An arginine projecting from a helix of the bacterial toxin RelG marked the binding site. The starting nanobody met it with backbone hydrogen bonds from its CDR3 loop, while CDR1 and CDR2 lay against neighbouring helical residues. All structures and binding effects described here came from computation, not from experiment.

The RelG target: MVLYKILWKKSAEKDLKNIPHKLINRIIEVIDSLSKNPLPPRVRKITGSVNLYRLRIGDYRIIYEVNSNIKNVMIIYIRNRKDVYK

The starting nanobody: EVQLVESGGGVVQPGGSLRLSCAASGFTISSKGMYWYRQAAGIERELIASIYAIGLTYYADSVKGRFTISRDNSENTMYLQMNSLRAEDTGLYYCVKITYLDLDDFDAPYIEHWGQGTLVTVSS

Predicted complex (target, then binder):
């Protein structure tokens, strides 16, 4: 089994500080699970992108990039759905 | 099997300090979010502090500035340093870990793992 390396943009780390504390643990565990499967069944590829994907967790969306050639997952941002269009 | 064992409780005067420990087994503490709850007699359990896998922490307003959560990965142990203790801090203190059965389904059940608690008594 090949594991992907999980990398975090600074903006994504900052986004966690704005999330209710009871949700942060679940979000982090979902992100950690991407190392084993970067494309879980409920993921949506972002239209018009090469490598960007979206996961829903409650009212929040995780946007991340998958590079299958080097086995990296880059966490780009984690935002409330209300803020995604800003 | 996940097990959590709290220790370090005791009797202390107001203004004093205690350090609680939560020894964990069955999982690696550094990779998981962990919580401290407390319960005074006849009152609902209160979340007072959290630490997450990336080192982010949370504190309830009632303890902020007085309590510090930390962990020692080599001992697989979480700590709660409690300073400037007050009578209202008296209660049973629990460490807690949550196991999610389906990370993708918010409605799916999860398992809360609780220790047996360690008693802190702040008496004047």
């Amino acid at each position: 089994m090949v594991l992907y390396k999980i990398l975090w943009k600074k903006s994504a780390e900052k986004d966690l500080k704005n999330i209710p504390h009871k949700l942060i643990n679940r979000i982090i565990e979902v992100i950690d699970s991407l190392s084993k499967n970067p494309l879980p069944p409920r993921v949506r590829k972002i239209t018009g992108s090469v490598n960007l994907y979206r996961l829903r967790i409650g009212d929040y969306r995780i946007i991340y990039e998958v590079n299958s050639n080097i086995k990296n997952v880059m966490i780009i941002y984690i935002r409330n759905r209300k803020d995604v269009y800003k | 099997e996940v097990q959590l064992v709290e220790s370090g409780g005791g009797v202390v005067q107001p203004g004093g300090s205690l350090r609680l420990s939560c020894a964990a087994s069955g999982f690696t503490i550094s990779s998981k979010g962990m919580y401290w709850y407390r319960q005074a007699a006849g009152i609902e359990r209160e979340l007072i502090a959290s630490i997450y896998a990336i080192g982010l922490t949370y504190y309830a307003d009632s303890v902020k500035g007085r309590f510090t959560i930390s962990r020692d990965n080599s001992e697989n142990t979480m700590y709660l340093q409690m300073n400037s203790l007050r009578a209202e801090d008296t209660g049973l203190y629990y460490c807690v870990k949550i196991t999610y059965l389906d990370l993708d389904d918010f409605d799916a059940p999860y398992i809360e793992h609780w220790g047996q608690g360690t008693l802190v008594t702040v008496s004047s």

The first step swapped F to S at position 106 in CDR3, where the ring had rested against the target's L23, R26, I57 and G58. Binding was predicted to be comparable. Serine only grazed R26, so the ring seemed to contribute little despite its contacts. A swap was carried forward only if it improved the prediction, and the start remained the working design.

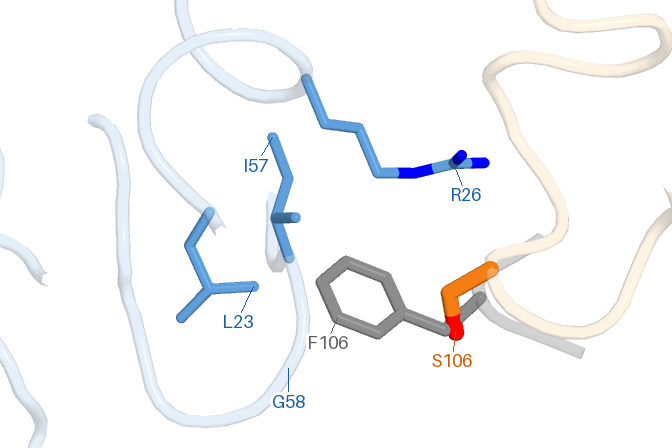
F to S at position 106, with the old side chain gray, the new one orange and target residues L23, R26, I57 and G58 blue. These views use one predicted model apiece and draw its polar contacts as dashes; only those that persist from model to model count as bonds in the text.

Next came Y to G at position 100, where the CDR3 tyrosine had hydrogen-bonded to the target's N25 and lain across N25, R26 and E29. Predicted affinity fell sharply. The binder could no longer be placed with confidence, probably because glycine left nothing to cover that stretch of helix.

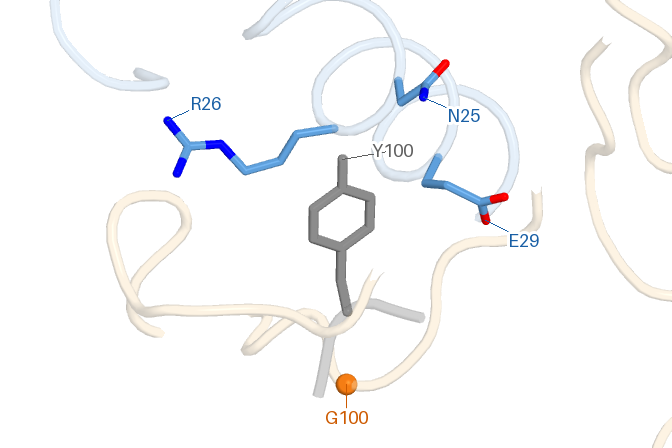
Y to G at position 100, with target residues N25, R26 and E29.

Swapping D to G at position 104 removed a CDR3 side chain that touched the target's R42. This left an equally good predicted binder. Glycine made no lasting contact, suggesting that the aspartate had added little.

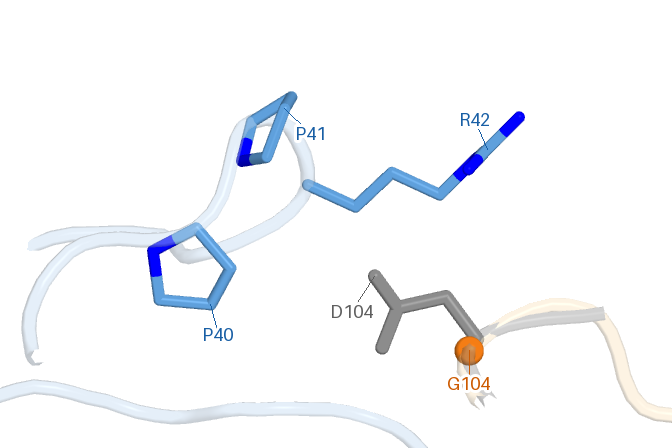
D to G at position 104, with target residues P40, P41 and R42.

One step paired Y to T at position 35 in CDR1 with L to I at position 103 in CDR3. The tyrosine had touched the target's N25, while the leucine had bonded through its backbone to R26 and nestled against E29 and V30. Binding was expected to be far poorer, and no reliable pose emerged. Either the lost ring or the branch near isoleucine's backbone could have spoiled the fit, but neither swap was tried alone.

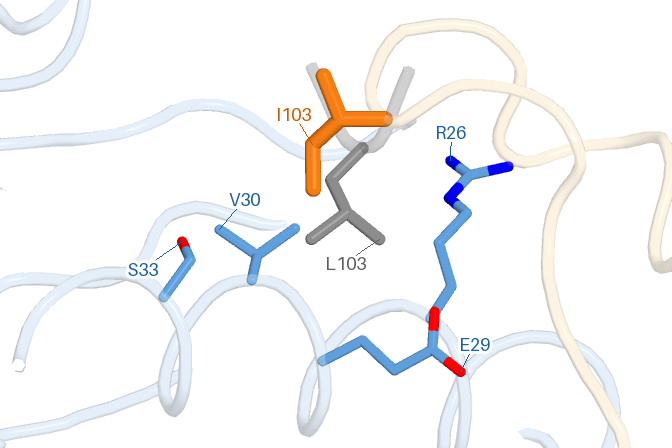
L to I at position 103, with target residues R26, E29, V30 and S33.

In CDR2, Y to F at position 58 took the hydroxyl off a ring lying against the target's H21. Predicted affinity stayed about the same. Phenylalanine kept the contact, so the hydroxyl appeared dispensable.

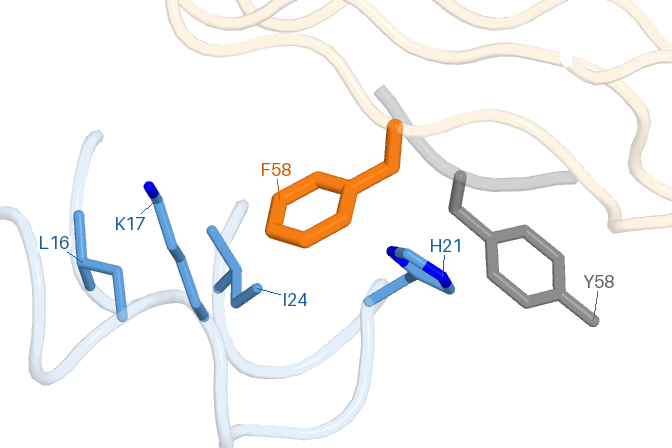
Y to F at position 58, with target residues L16, K17, H21 and I24.

Y to N at position 100 was combined with D to T at position 105, replacing the ring over the target's N25, R26 and E29 and a CDR3 residue whose backbone bonded to R26. The pair left a much weaker predicted binder with no dependable placement. The earlier glycine result made the missing ring a plausible cause, although threonine could have contributed.

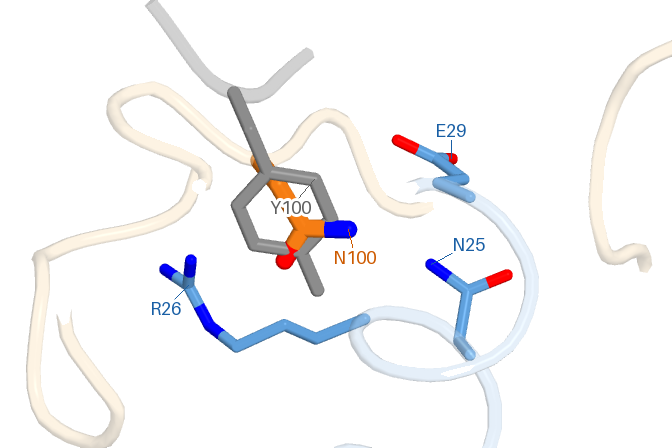
Y to N at position 100, with target residues N25, R26 and E29.

The aspartate beside the target's R42 was then swapped again, D to F at position 104. Binding was predicted to be better, and F104 entered the working design. The ring settled against the target's V30 and P40, probably burying nonpolar surface that neither aspartate nor glycine could cover.

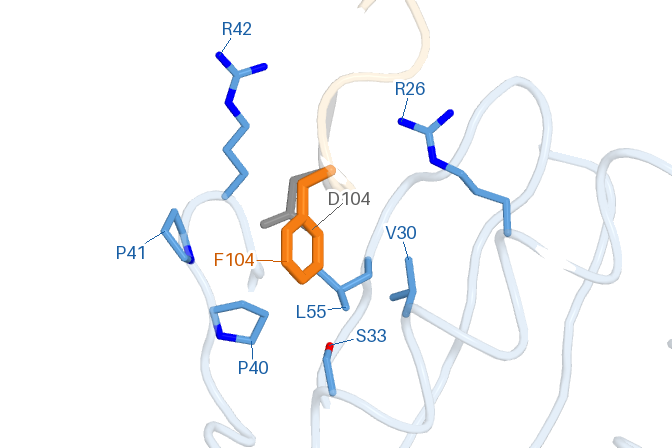
D to F at position 104, with target residues including V30, P40, R42 and L55.

K to D at position 32 reversed the charge of a CDR1 residue that had formed a salt bridge with the target's E29 at the start, but by now only brushed it. Predicted affinity went down. Aspartate found no steady partner, and the binder's Y100 lost its hydrogen bonds to N25 and R26, despite some new packing elsewhere. Repulsion from E29 may have shifted the binder.

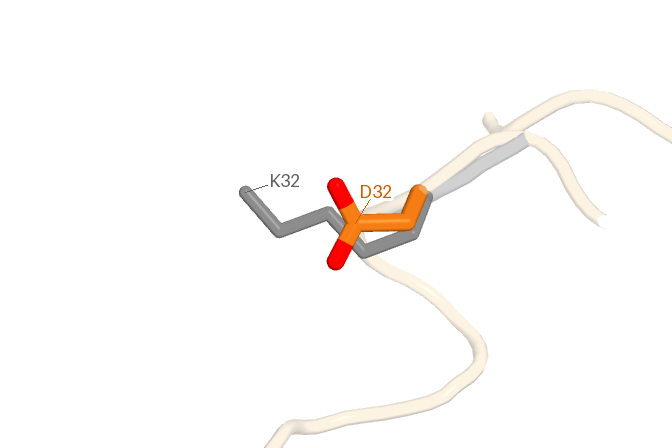
K to D at position 32, with the old binder laid onto the new pose and no target residue near enough to draw.

L to R at position 103 put a charge where leucine had met the target's R26, E29 and V30. The modelled binder was weaker. Arginine still touched E29 and V30, but its backbone bond to R26 was gone, as was the bond from the binder's Y100 to the R26 backbone. The longer side chain perhaps unsettled the loop.

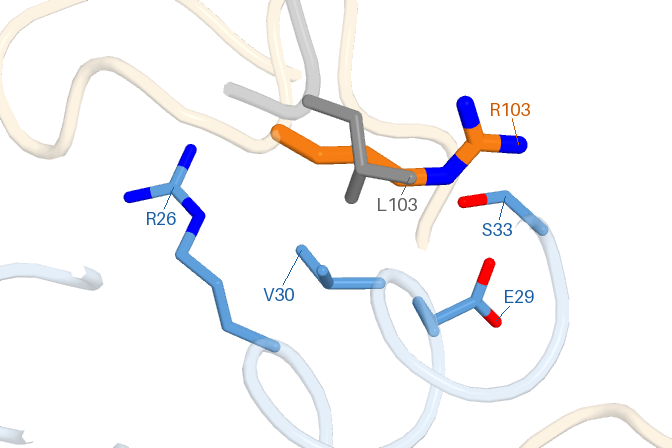
L to R at position 103, with target residues R26, E29, V30 and S33.

With I to L at position 98, a CDR3 residue that scarcely reached the target's N25 and E29, binding was expected to be comparable. Leucine touched them just as lightly, so the branching probably mattered little.

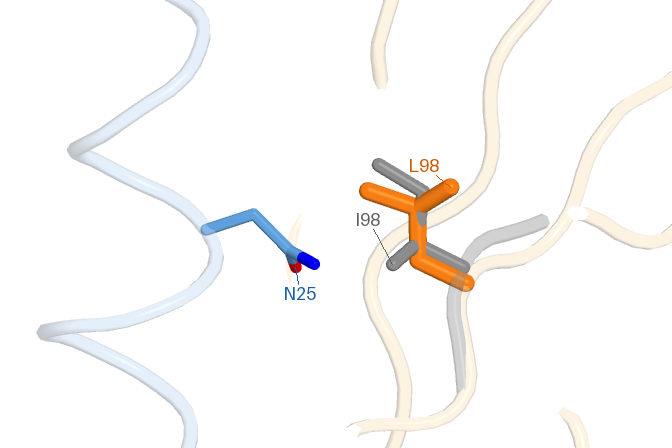
I to L at position 98, with target residue N25.

Its neighbour, which had no lasting target contact, was swapped T to E at position 99. Predicted affinity hardly moved. Glutamate also stayed clear of RelG, presumably leaving its charge without a partner there.

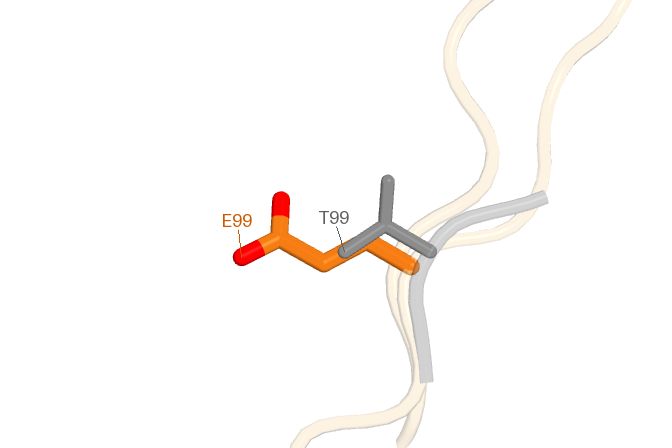
T to E at position 99, with no target residue near enough to draw.

Another step joined Y to N at position 100 with F to I at position 104, removing the rings that covered the target's N25, R26 and E29 and its V30 and P40, respectively. This left a far weaker predicted binder whose pose was uncertain. The two effects could not be separated, but every variant lacking Y100 had fared similarly.

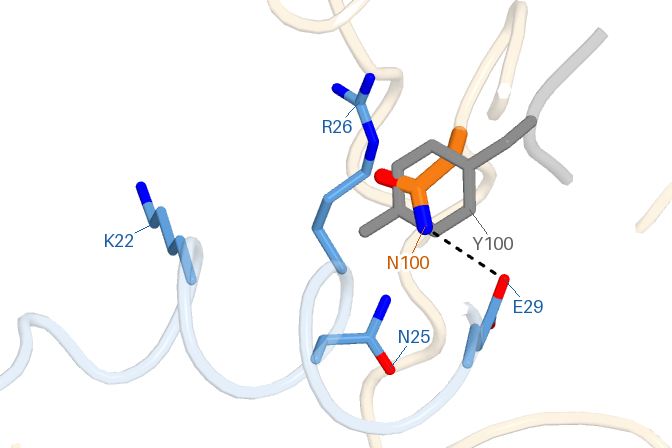
Y to N at position 100, with target residues K22, N25, R26 and E29.

F to P at position 106 replaced a ring then touching the target's L23, R26 and G58. Binding was predicted to be better, and P106 joined the working design. Proline kept those contacts and added I57. Its compact ring restricts the backbone and may have helped seat the loop.

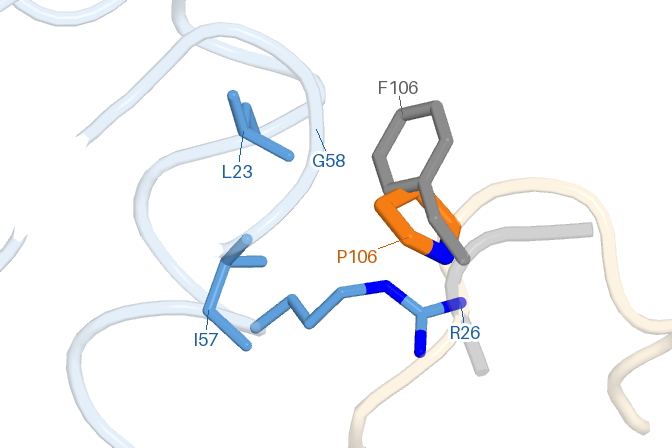
F to P at position 106, with target residues L23, R26, I57 and G58.

In CDR2, A to S at position 53 came with Y to L at position 58. Alanine had grazed the target's I28, and tyrosine had leaned on H21. Predicted affinity went up, and both swaps were kept. Serine hydrogen-bonded to the target's D32, while leucine only brushed K17 and I24. Elsewhere, the binder's Y52 bonded to the H21 backbone, its Y100 packed against N25 and its E112 formed a salt bridge with K22, although P106 left I57. The serine bond was a plausible contributor, but the gain could be credited only to the pair.

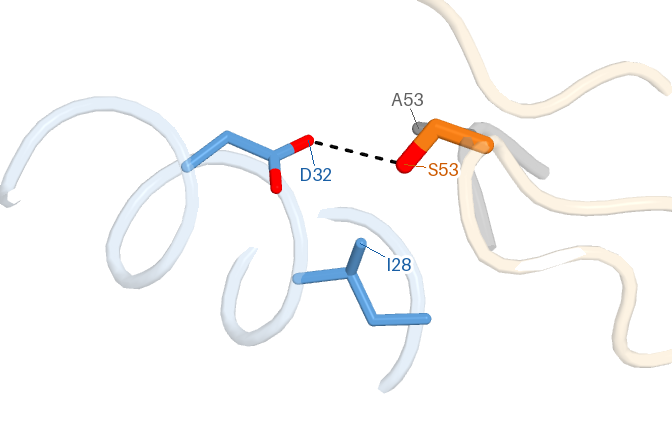
A to S at position 53, with target residues I28 and D32.

F to D at position 104 restored the starting residue where the ring now covered the target's V30, P40 and L55. The computed result was a weaker binder. Aspartate made a backbone hydrogen bond to R42 instead, and the binder's D105 and P106 lost their hold on R26. This again pointed to the value of covering the nonpolar patch.

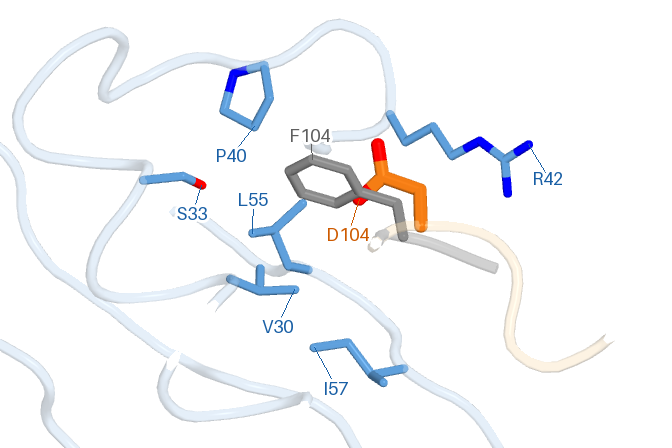
F to D at position 104, with target residues including V30, P40, R42 and L55.

With D to W at position 105, whose backbone bonded to the target's R26, binding was expected to be poorer. Tryptophan kept that bond and reached R42, but the binder's D102 lost its bond to R26, F104 left L55, and P106 traded packing on R26 for a backbone bond. The bulky ring seemed to rearrange the loop.

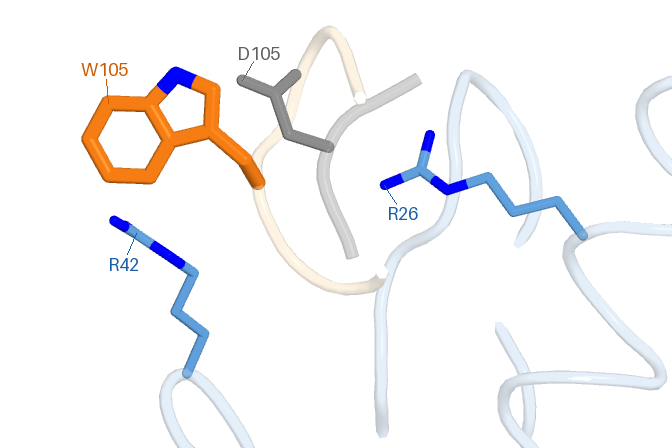
D to W at position 105, with target residues R26 and R42.

L to K at position 56 replaced a CDR2 side chain resting on the target's L16. It left a much weaker predicted binder. Lysine made no steady contact, and the binder also lost its K32 salt bridge to E29, its Y52 bond to H21 and its P106 contact with R26. A charge probably suited this hydrophobic spot poorly enough to disturb the wider interface.

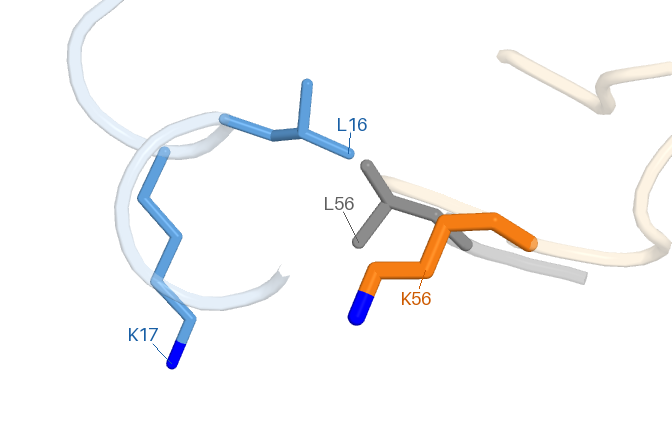
L to K at position 56, with target residues L16 and K17.

Y to E at position 110 changed a CDR3 residue that just reached the target's R26. Binding was predicted to be comparable, so tyrosine stayed. Glutamate formed a salt bridge with R26, and the binder's P106 regained I57. These contacts did not explain the lack of benefit.

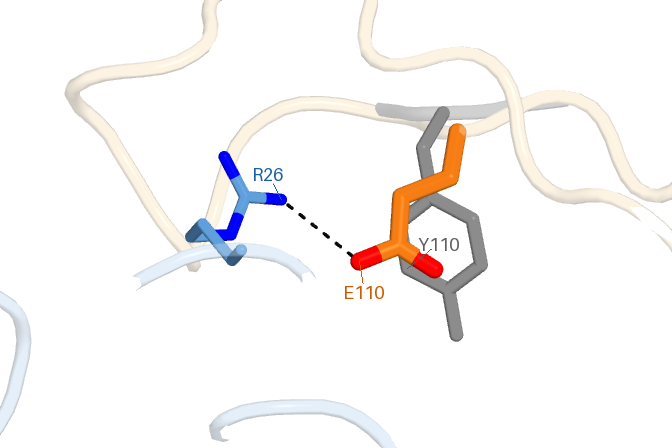
Y to E at position 110, with target residue R26.

P to I at position 106 replaced the proline lying against the target's R26. Predicted affinity stayed about the same. Isoleucine touched R26 and G58, while the binder's Y52 lost its bond to H21 and F104 left L55. Proline's rigidity therefore did not seem essential.

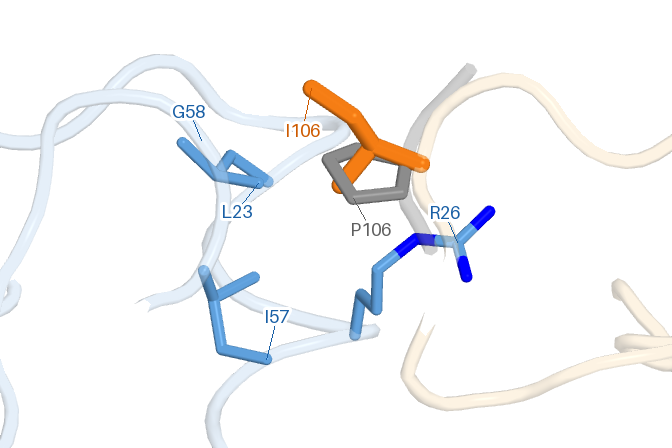
P to I at position 106, with target residues L23, R26, I57 and G58.

The best design of the series carried A to S at position 53, Y to L at position 58, D to F at position 104 and F to P at position 106. It was predicted to bind far better than the start, with moderate confidence in the modelled interface.

Its sequence: EVQLVESGGGVVQPGGSLRLSCAASGFTISSKGMYWYRQAAGIERELIASIYSIGLTLYADSVKGRFTISRDNSENTMYLQMNSLRAEDTGLYYCVKITYLDLFDPDAPYIEHWGQGTLVTVSS

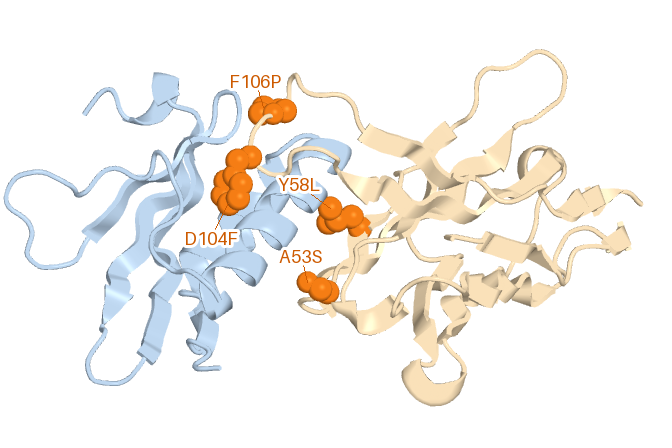
The final complex, with RelG pale blue, the nanobody pale orange and side chains that differ from the start as orange spheres.

Overall, the predictions favored a binder that laid Y100 across the target's N25, R26 and E29 and held R26 with backbone bonds from positions 102, 103 and 105. They favored nonpolar side chains on nonpolar surface: L56 on the target's L16, L103 beside V30, and F104 over V30, P40 and L55. Lysine was preferred to aspartate at binder position 32, near the target's E29. Proline and isoleucine served similarly at 106, and S53 with L58 helped as a pair, while the swaps at 98, 99 and 110 made little difference. The changes to avoid, by these predictions, were removing the ring at 100, putting a positive charge at 56 or 103, placing aspartate at 32 or 104, crowding 105 with tryptophan, and combining T35 with I103.